# Designing a minibinder for a rubrerythrin domain

How can a small protein grip a helical surface where greasy patches lie among polar and charged groups? It has to cover leucine, methionine and aromatic side chains while giving nearby threonines, glutamines and aspartates acceptable neighbors. The target posing this problem is a rubrerythrin diiron-binding domain-containing protein from Spirochaetales, and the binder is a helical miniprotein of 78 residues. Every structure and binding outcome here is computed, with nothing measured in a laboratory.

Target sequence: MNIQTLKEALLMGLKNEMDSVTVYADAAERTSGDVSSFFKTRSDEEKRHYNWLLEYYKKVQGGTIPNYDLTAEVFGLDTKSPLLTKDFINRLAADQHLVTAVTTATLMESTAIGFYRSAAEQAPNKELASFFTTLMKWEEKHYQELLSVQDELAQAWFEKQNFEPF

Starting binder: GEEERQEADLRKIGKPMEKLGPELVRILRETPKSEAFDKFISKQIRLLKQYLGTEDYFIKKRLFEQIMKAHDDFLASQ

Modelled complex:
């Protein structure tokens, strides 16, 4: 990967992260309590990714290929899985906008994983490869959490349909 | 009135949207990667973002129709 290709990858990453921030932030503002916190936490995490990408992007704009590792800043961060209570799922399922936001985020996280995997494989040095790999693993964790939400939504729908008497 | 009819129509659209998520997850898990798959996923992301970003009844309904058409077209191509 040359400096121009790296610049383009970082720019695309910036656009992808800002899109994720927006989807999660909009959903968080639409609701309250634990459902709002679920979306807000993810929006805040994507903002951190945006800021890390921006730091690298500014250096590449200046004509330098960065060779330092920002992943130490994420090492101590704990990414706790959400508690998917029946109340949480029922509140989420009751709002079409929120269900659509979860669906949209699921697709975006899936594409983000592929994007950062490819960037890591093509990275011009070990430090950038480590950075992109760290972002890929973070998005994979978000993706798995969203898959769990999707599975609970599907099960809640199934139980609603299958428990009616004949 | 007209506003009440539009709101009822949007709620009707909501039922298929509730099922779209689980169906797309199944597609993500089961479909081999291909150029057609990548184009489908990219198109759905673009349409869904626009759907979330508008409160206009006519635009939202048009986007829903495009989302469902893209979904049905992809399934038919498998």
């Amino acid at each position: 990967m040359n400096i121009q290709t790296l610049k383009e990858a970082l720019l695309m990453g910036l656009k992808n992260e800002m899109d994720s921030v927006t989807v999660y932030a909009d959903a968080a503002e639409r609701t309250s309590g634990d459902v709002s916190s679920f979306f807000k936490t993810r929006s805040d995490e994507e903002k951190r990714h945006y800021n890390w990408l921006l730091e690298y992007y500014k250096k590449v704009q200046g004509g330098t290929i960065p060779n330092y590792d920002l992943t130490a800043e994420v090492f101590g961060l704990d990414t706790k899985s959400p508690l998917l209570t029946k109340d949480f799922i029922n509140r989420l399922a009751a709002d079409q906008h929120l269900v659509t936001a979860v669906t949209t985020a699921t697709l975006m996280e899936s594409t983000a994983i592929g994007f950062y995997r490819s960037a890591a494989e093509q990275a011009p040095n070990k430090e950038l490869a480590s950075f992109f790999t760290t972002l890929m693993k973070w998005e994979e964790k978000h993706y798995q959490e969203l898959l769990s939400v999707q599975d609970e939504l599907a099960q809640a729908w199934f139980e609603k349909q299958n428990f009616e008497p004949f | 009135g007209e506003e009440e009819r539009q709101e009822a129509d949007l709620r009707k659209i909501g039922k298929p949207m509730e099922k779209l998520g689980p169906e797309l997850v199944r597609i993500l898990r089961e479909t081999p990667k291909s150029e057609a798959f990548d184009k489908f996923i990219s198109k759905q992301i673009r349409l869904l973002k626009q759907y979330l970003g508008t409160e206009d009844y006519f635009i939202k309904k048009r986007l829903f129709e495009q989302i469902m058409k893209a979904h049905d077209d992809f399934l038919a191509s498998q």

The starting model docks through two helices. On helix 1, binder L24 and L28 rest on target L107, and binder R29 pairs with target D151. Helix 2 lies along target T100, T104 and M108. Each round alters the best design so far, called the template, and is compared with it. Substitutions always refer to the binder.

## Round 1: L10G

Q: What happens when a leucine early in helix 1 becomes glycine?

A: L10G ranks far worse. Binder L10 only grazes target Q96, yet the variant has no reliable docked pose. So slight a contact hardly explains this. Glycine may instead weaken the helix or the binder's own packing.

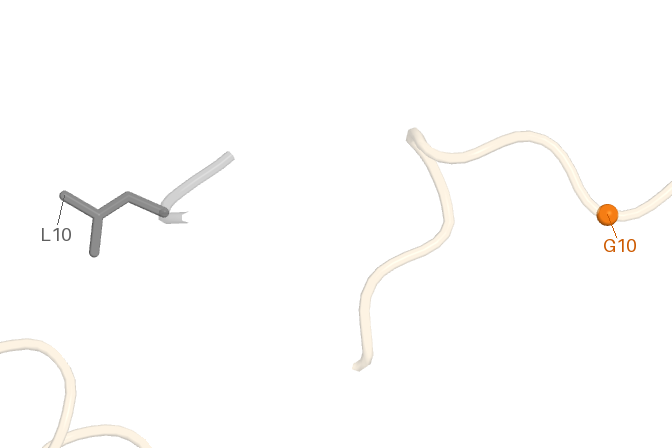
L10G laid onto the earlier pose, with the old side chain gray and the new orange; target residues, blue in these close-ups, are too distant to appear. Throughout, dashed lines are the polar contacts of just the one model drawn; the description keeps to bonds found in a majority of the models.

## Round 2: L48V

Q: How does a shorter hydrophobic side chain fare in helix 2?

A: Predicted binding is greatly reduced by L48V. Valine still rests on target T104, as leucine does. Elsewhere, binder R11 gains a backbone hydrogen bond to target Q96, and binder K49 approaches the like-charged target K15. Valine branches next to the backbone, which may suit this helical position poorly.

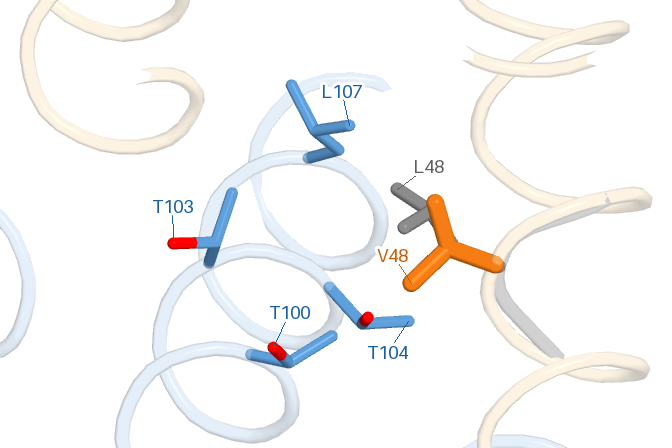
L48V beside target T100, T103, T104 and L107.

## Round 3: G14W+Y51K

Q: What follows from placing tryptophan in helix 1 and lysine in helix 2?

A: G14W+Y51K ranks much worse, and its docking is uncertain. In the template, binder G14 brushes target Q96, while binder Y51 hydrogen-bonds to that glutamine and lies against target T100. Added bulk or the lost tyrosine could be responsible, but the pair cannot be separated.

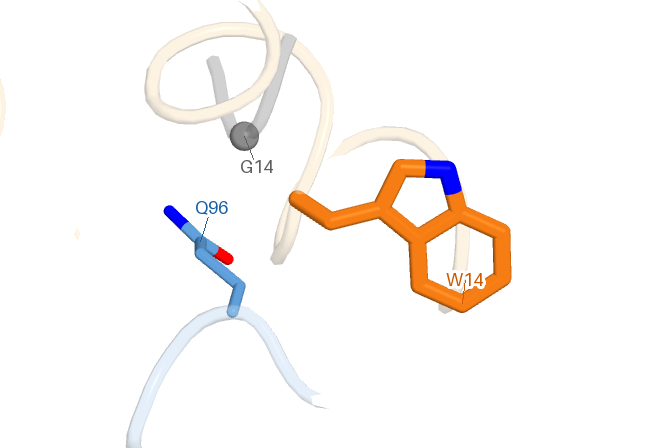
G14W laid onto the earlier pose, near target Q96.

## Round 4: L48I

Q: Can leucine's isomer stand in for it at position 48?

A: With L48I, predicted binding falls sharply. Leucine's packing on target T104 gives way to a model with no dependable pose. Isoleucine matches leucine in size but branches like valine, suggesting that shape matters here.

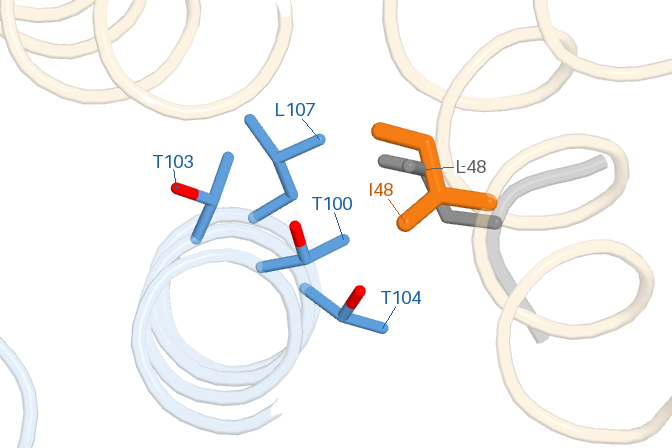
L48I with target T100, T103, T104 and L107.

## Round 5: G21K

Q: What does lysine do in place of a glycine in helix 1?

A: G21K ranks far below the template. Binder G21 lightly touches target T103 and Q150, whereas the variant cannot be placed with confidence. A long, charged side chain may lack room where the helices come close.

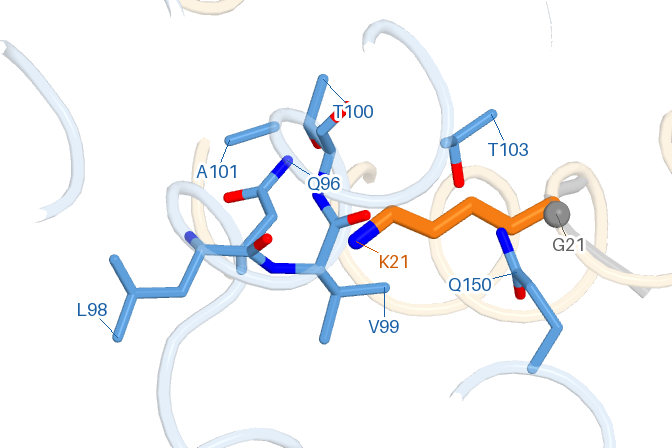
G21K laid onto the earlier pose, among target residues including V99, T100, T103 and Q150.

## Round 6: L52W

Q: How does tryptophan compare with leucine near the end of helix 2?

A: L52W ranks worse. Leucine nestles among target H97, T100, A101 and T104. Tryptophan keeps T100 but otherwise turns to target V23 and D26, while binder E18 gains contact with target Q96. The ring is probably too large for leucine's niche.

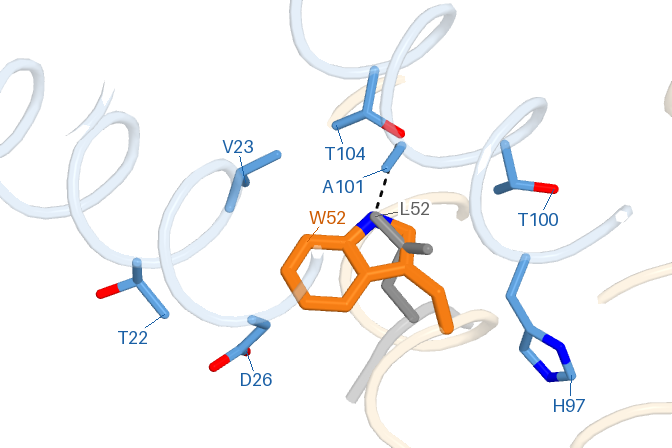
L52W amid target residues including V23, D26, H97, T100 and T104.

## Round 7: L52F

Q: And what about a smaller aromatic ring at the same position?

A: Predicted binding is severely reduced with L52F. No trustworthy pose replaces leucine's fit against target H97, T100, A101 and T104. The niche seems to disfavor rigid rings, though the contacts do not explain why phenylalanine fares worse than tryptophan.

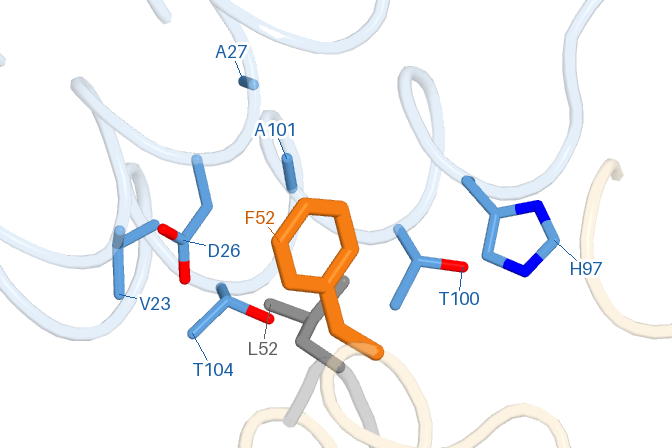
L52F amid target residues including H97, T100, A101 and T104.

## Round 8: I59T+E65Q

Q: What comes of changing isoleucine to threonine and glutamate to glutamine in helix 3?

A: I59T+E65Q ranks better and becomes the template. Neither position steadily touches the target before or after, so the contacts offer no explanation. Removing a hydrophobic group or a negative charge might act through the binder's fold, but neither substitution can be credited alone.

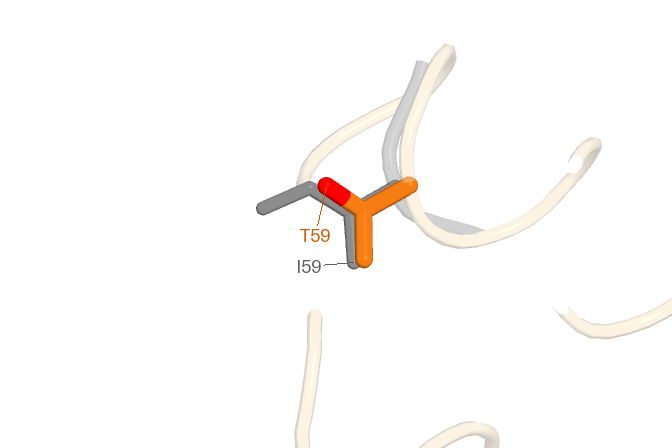
I59T, with no target residue near enough to draw.

## Round 9: G14S+K49T

Q: How do small hydroxyl side chains fare in helices 1 and 2?

A: G14S+K49T leaves predicted binding essentially unchanged, and the template stays. The pose, however, is different. Binder K49 forms a salt bridge with target D19, close to target K15, whereas threonine hydrogen-bonds to target Q150 and meets D151 and A154. Binder position 14 goes from grazing target Q96 to grazing T111. Similar rankings can thus conceal different interfaces.

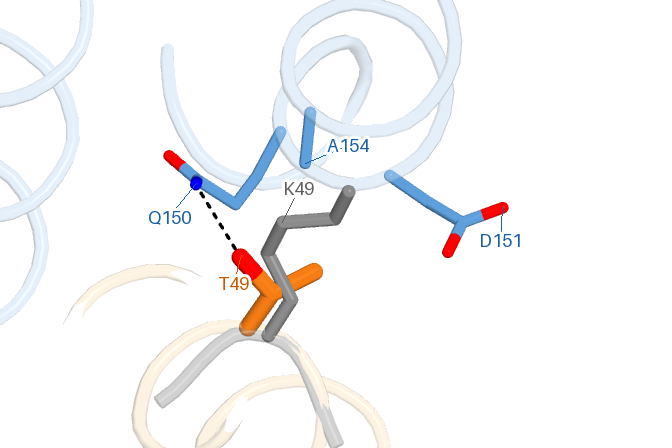
K49T near target Q150, D151 and A154, with the old binder laid onto the new pose.

## Round 10: L48K

Q: What is the effect of a positive charge at position 48?

A: L48K ranks far worse. The pose shifts, with lysine lying on target T100 instead of leucine's partner T104, and binder K49 loses its packing on target D19. This mostly uncharged surface probably offers little compensation for partly burying a charge.

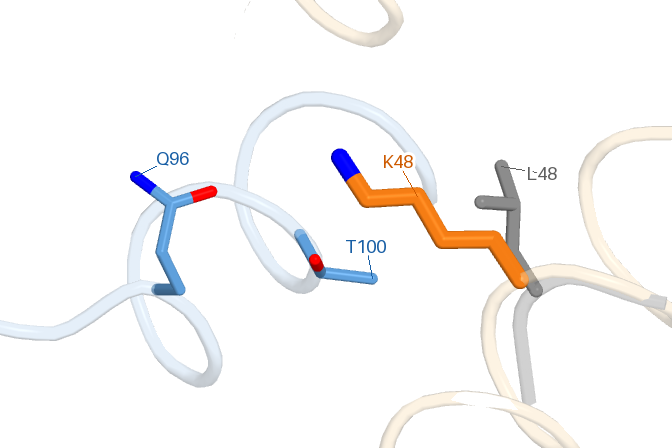
L48K near target Q96 and T100, with the old binder laid onto the new pose.

## Round 11: I45Y

Q: What happens when an isoleucine in helix 2 becomes tyrosine?

A: Predicted binding is improved, and I45Y is carried forward. Isoleucine contacts target L107, M108 and T111, while tyrosine lies on T104 and M108. Binder K49 gains packing on target V23, although binder M17 and L28 lose theirs on target T100 and S110, respectively. A broad ring with a polar tip plausibly suits this partly greasy, partly polar patch.

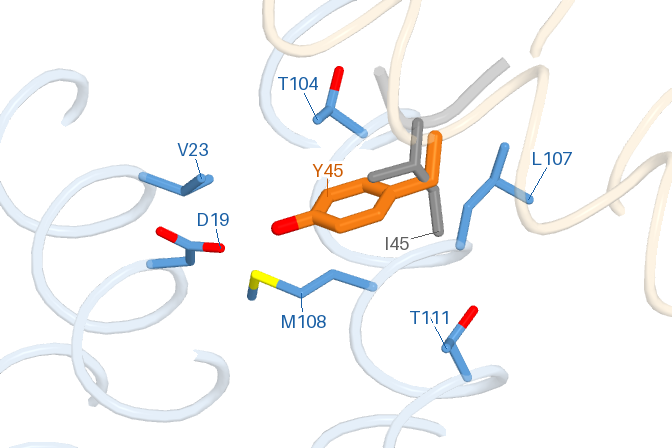
I45Y with target D19, V23, T104, L107, M108 and T111.

## Round 12: M17A

Q: What does trimming a methionine in helix 1 to alanine do?

A: M17A ranks worse. Methionine only skims target T100, and alanine settles against target Q96. Binder E18 gains target W157, but binder L28 leaves target L107, binder K49 leaves target V23, and the salt bridge from binder R29 to target D151 disappears. These scattered losses suggest that methionine helps position the helices.

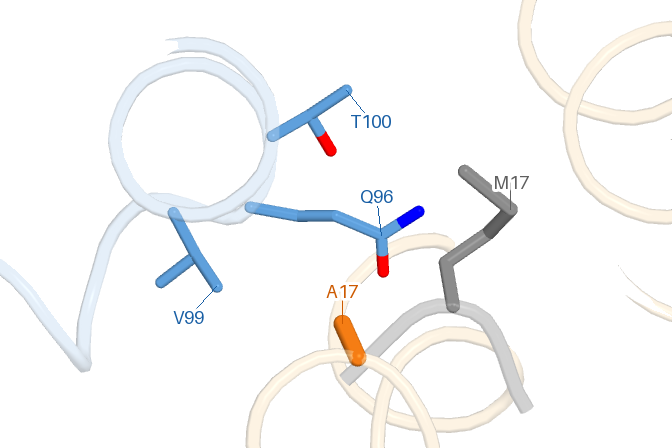
M17A near target Q96, V99 and T100.

## Round 13: P22F

Q: How does phenylalanine compare with the proline at position 22 of helix 1?

A: P22F ranks better and joins the template. Proline packs on target A154, while phenylalanine also reaches V99, Q150, L153 and W157. Binder K15 and E18 now lean on target W157, with E18 hydrogen-bonding to it and touching target V99. Packing lapses between binder V25 and target L147, and between binder Y51 and target T100. The ring appears to fill a largely hydrophobic hollow, and removing proline may also steady the helix.

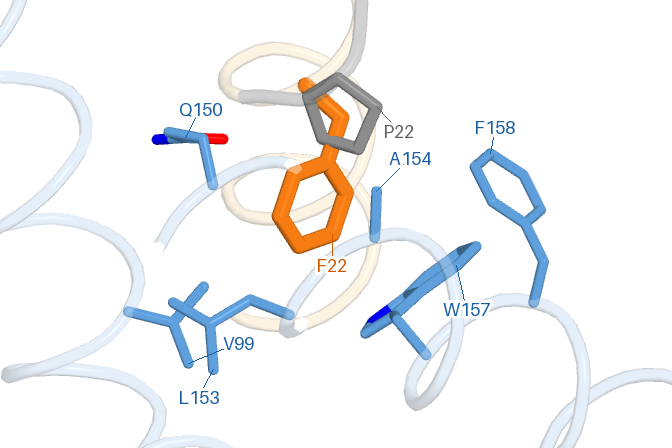
P22F with target V99, Q150, L153, A154, W157 and F158.

## Round 14: G21W

Q: What does an aromatic ring do at the neighboring glycine?

A: G21W reduces predicted binding. Glycine scarcely touches target T103, whereas tryptophan covers V99, T100 and T103 and hydrogen-bonds to T100. Meanwhile binder K15, E18 and F22 lose packing on target W157, Q96 and Q150, respectively. As with lysine, bulk here probably interferes with the helix's close approach.

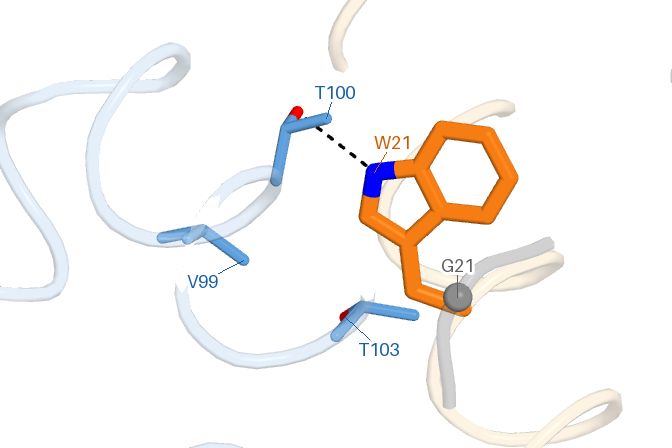
G21W beside target V99, T100 and T103.

## Round 15: L48H

Q: How does histidine fare at position 48?

A: L48H ranks about level with the template, which is retained. Histidine keeps leucine's contact with target T104 and adds L107. Like leucine, it branches farther from the backbone than valine or isoleucine, and unlike lysine it can readily be neutral. That may explain the tolerance, although the template has changed since those rounds.

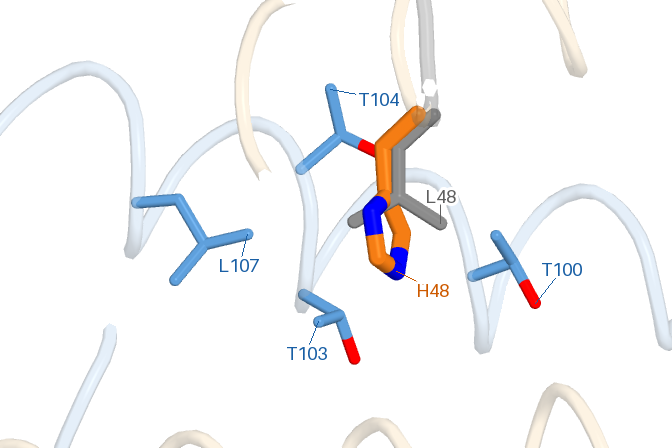
L48H beside target T100, T103, T104 and L107.

## The final design

The best design carries I45Y+P22F+I59T+E65Q. It ranks far better than the start, and its interface is predicted with confidence.

Final binder: GEEERQEADLRKIGKPMEKLGFELVRILRETPKSEAFDKFISKQYRLLKQYLGTEDYFTKKRLFQQIMKAHDDFLASQ

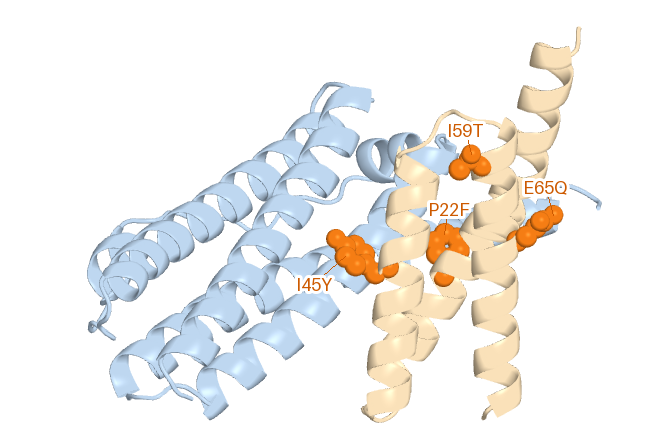
The final complex, with the target pale blue, the binder pale orange and side chains that differ from the start as orange spheres.

## What this target wants

The predictions favor aromatic side chains at particular places: phenylalanine at binder position 22, among target V99, L153, A154 and W157, and tyrosine at 45, over target T104, L107 and M108. They favor leucine at 52, in the niche by target H97 and A101, and leucine or histidine at 48, against target T104.

Binder V25, L28 and I41 supply further hydrophobic packing, the last two on target L107. Binder R29, K49 and E55 form modelled salt bridges with target D151, D19 and R30, respectively, and binder E18 hydrogen-bonds to target W157. None of these binder residues is tested alone.

The predictions also favor keeping binder L10, M17 and the tiny G21, despite their slight contacts. They argue against glycine at 10, alanine at 17, bulk at 21, aromatic rings at 52, and valine, isoleucine or lysine at 48.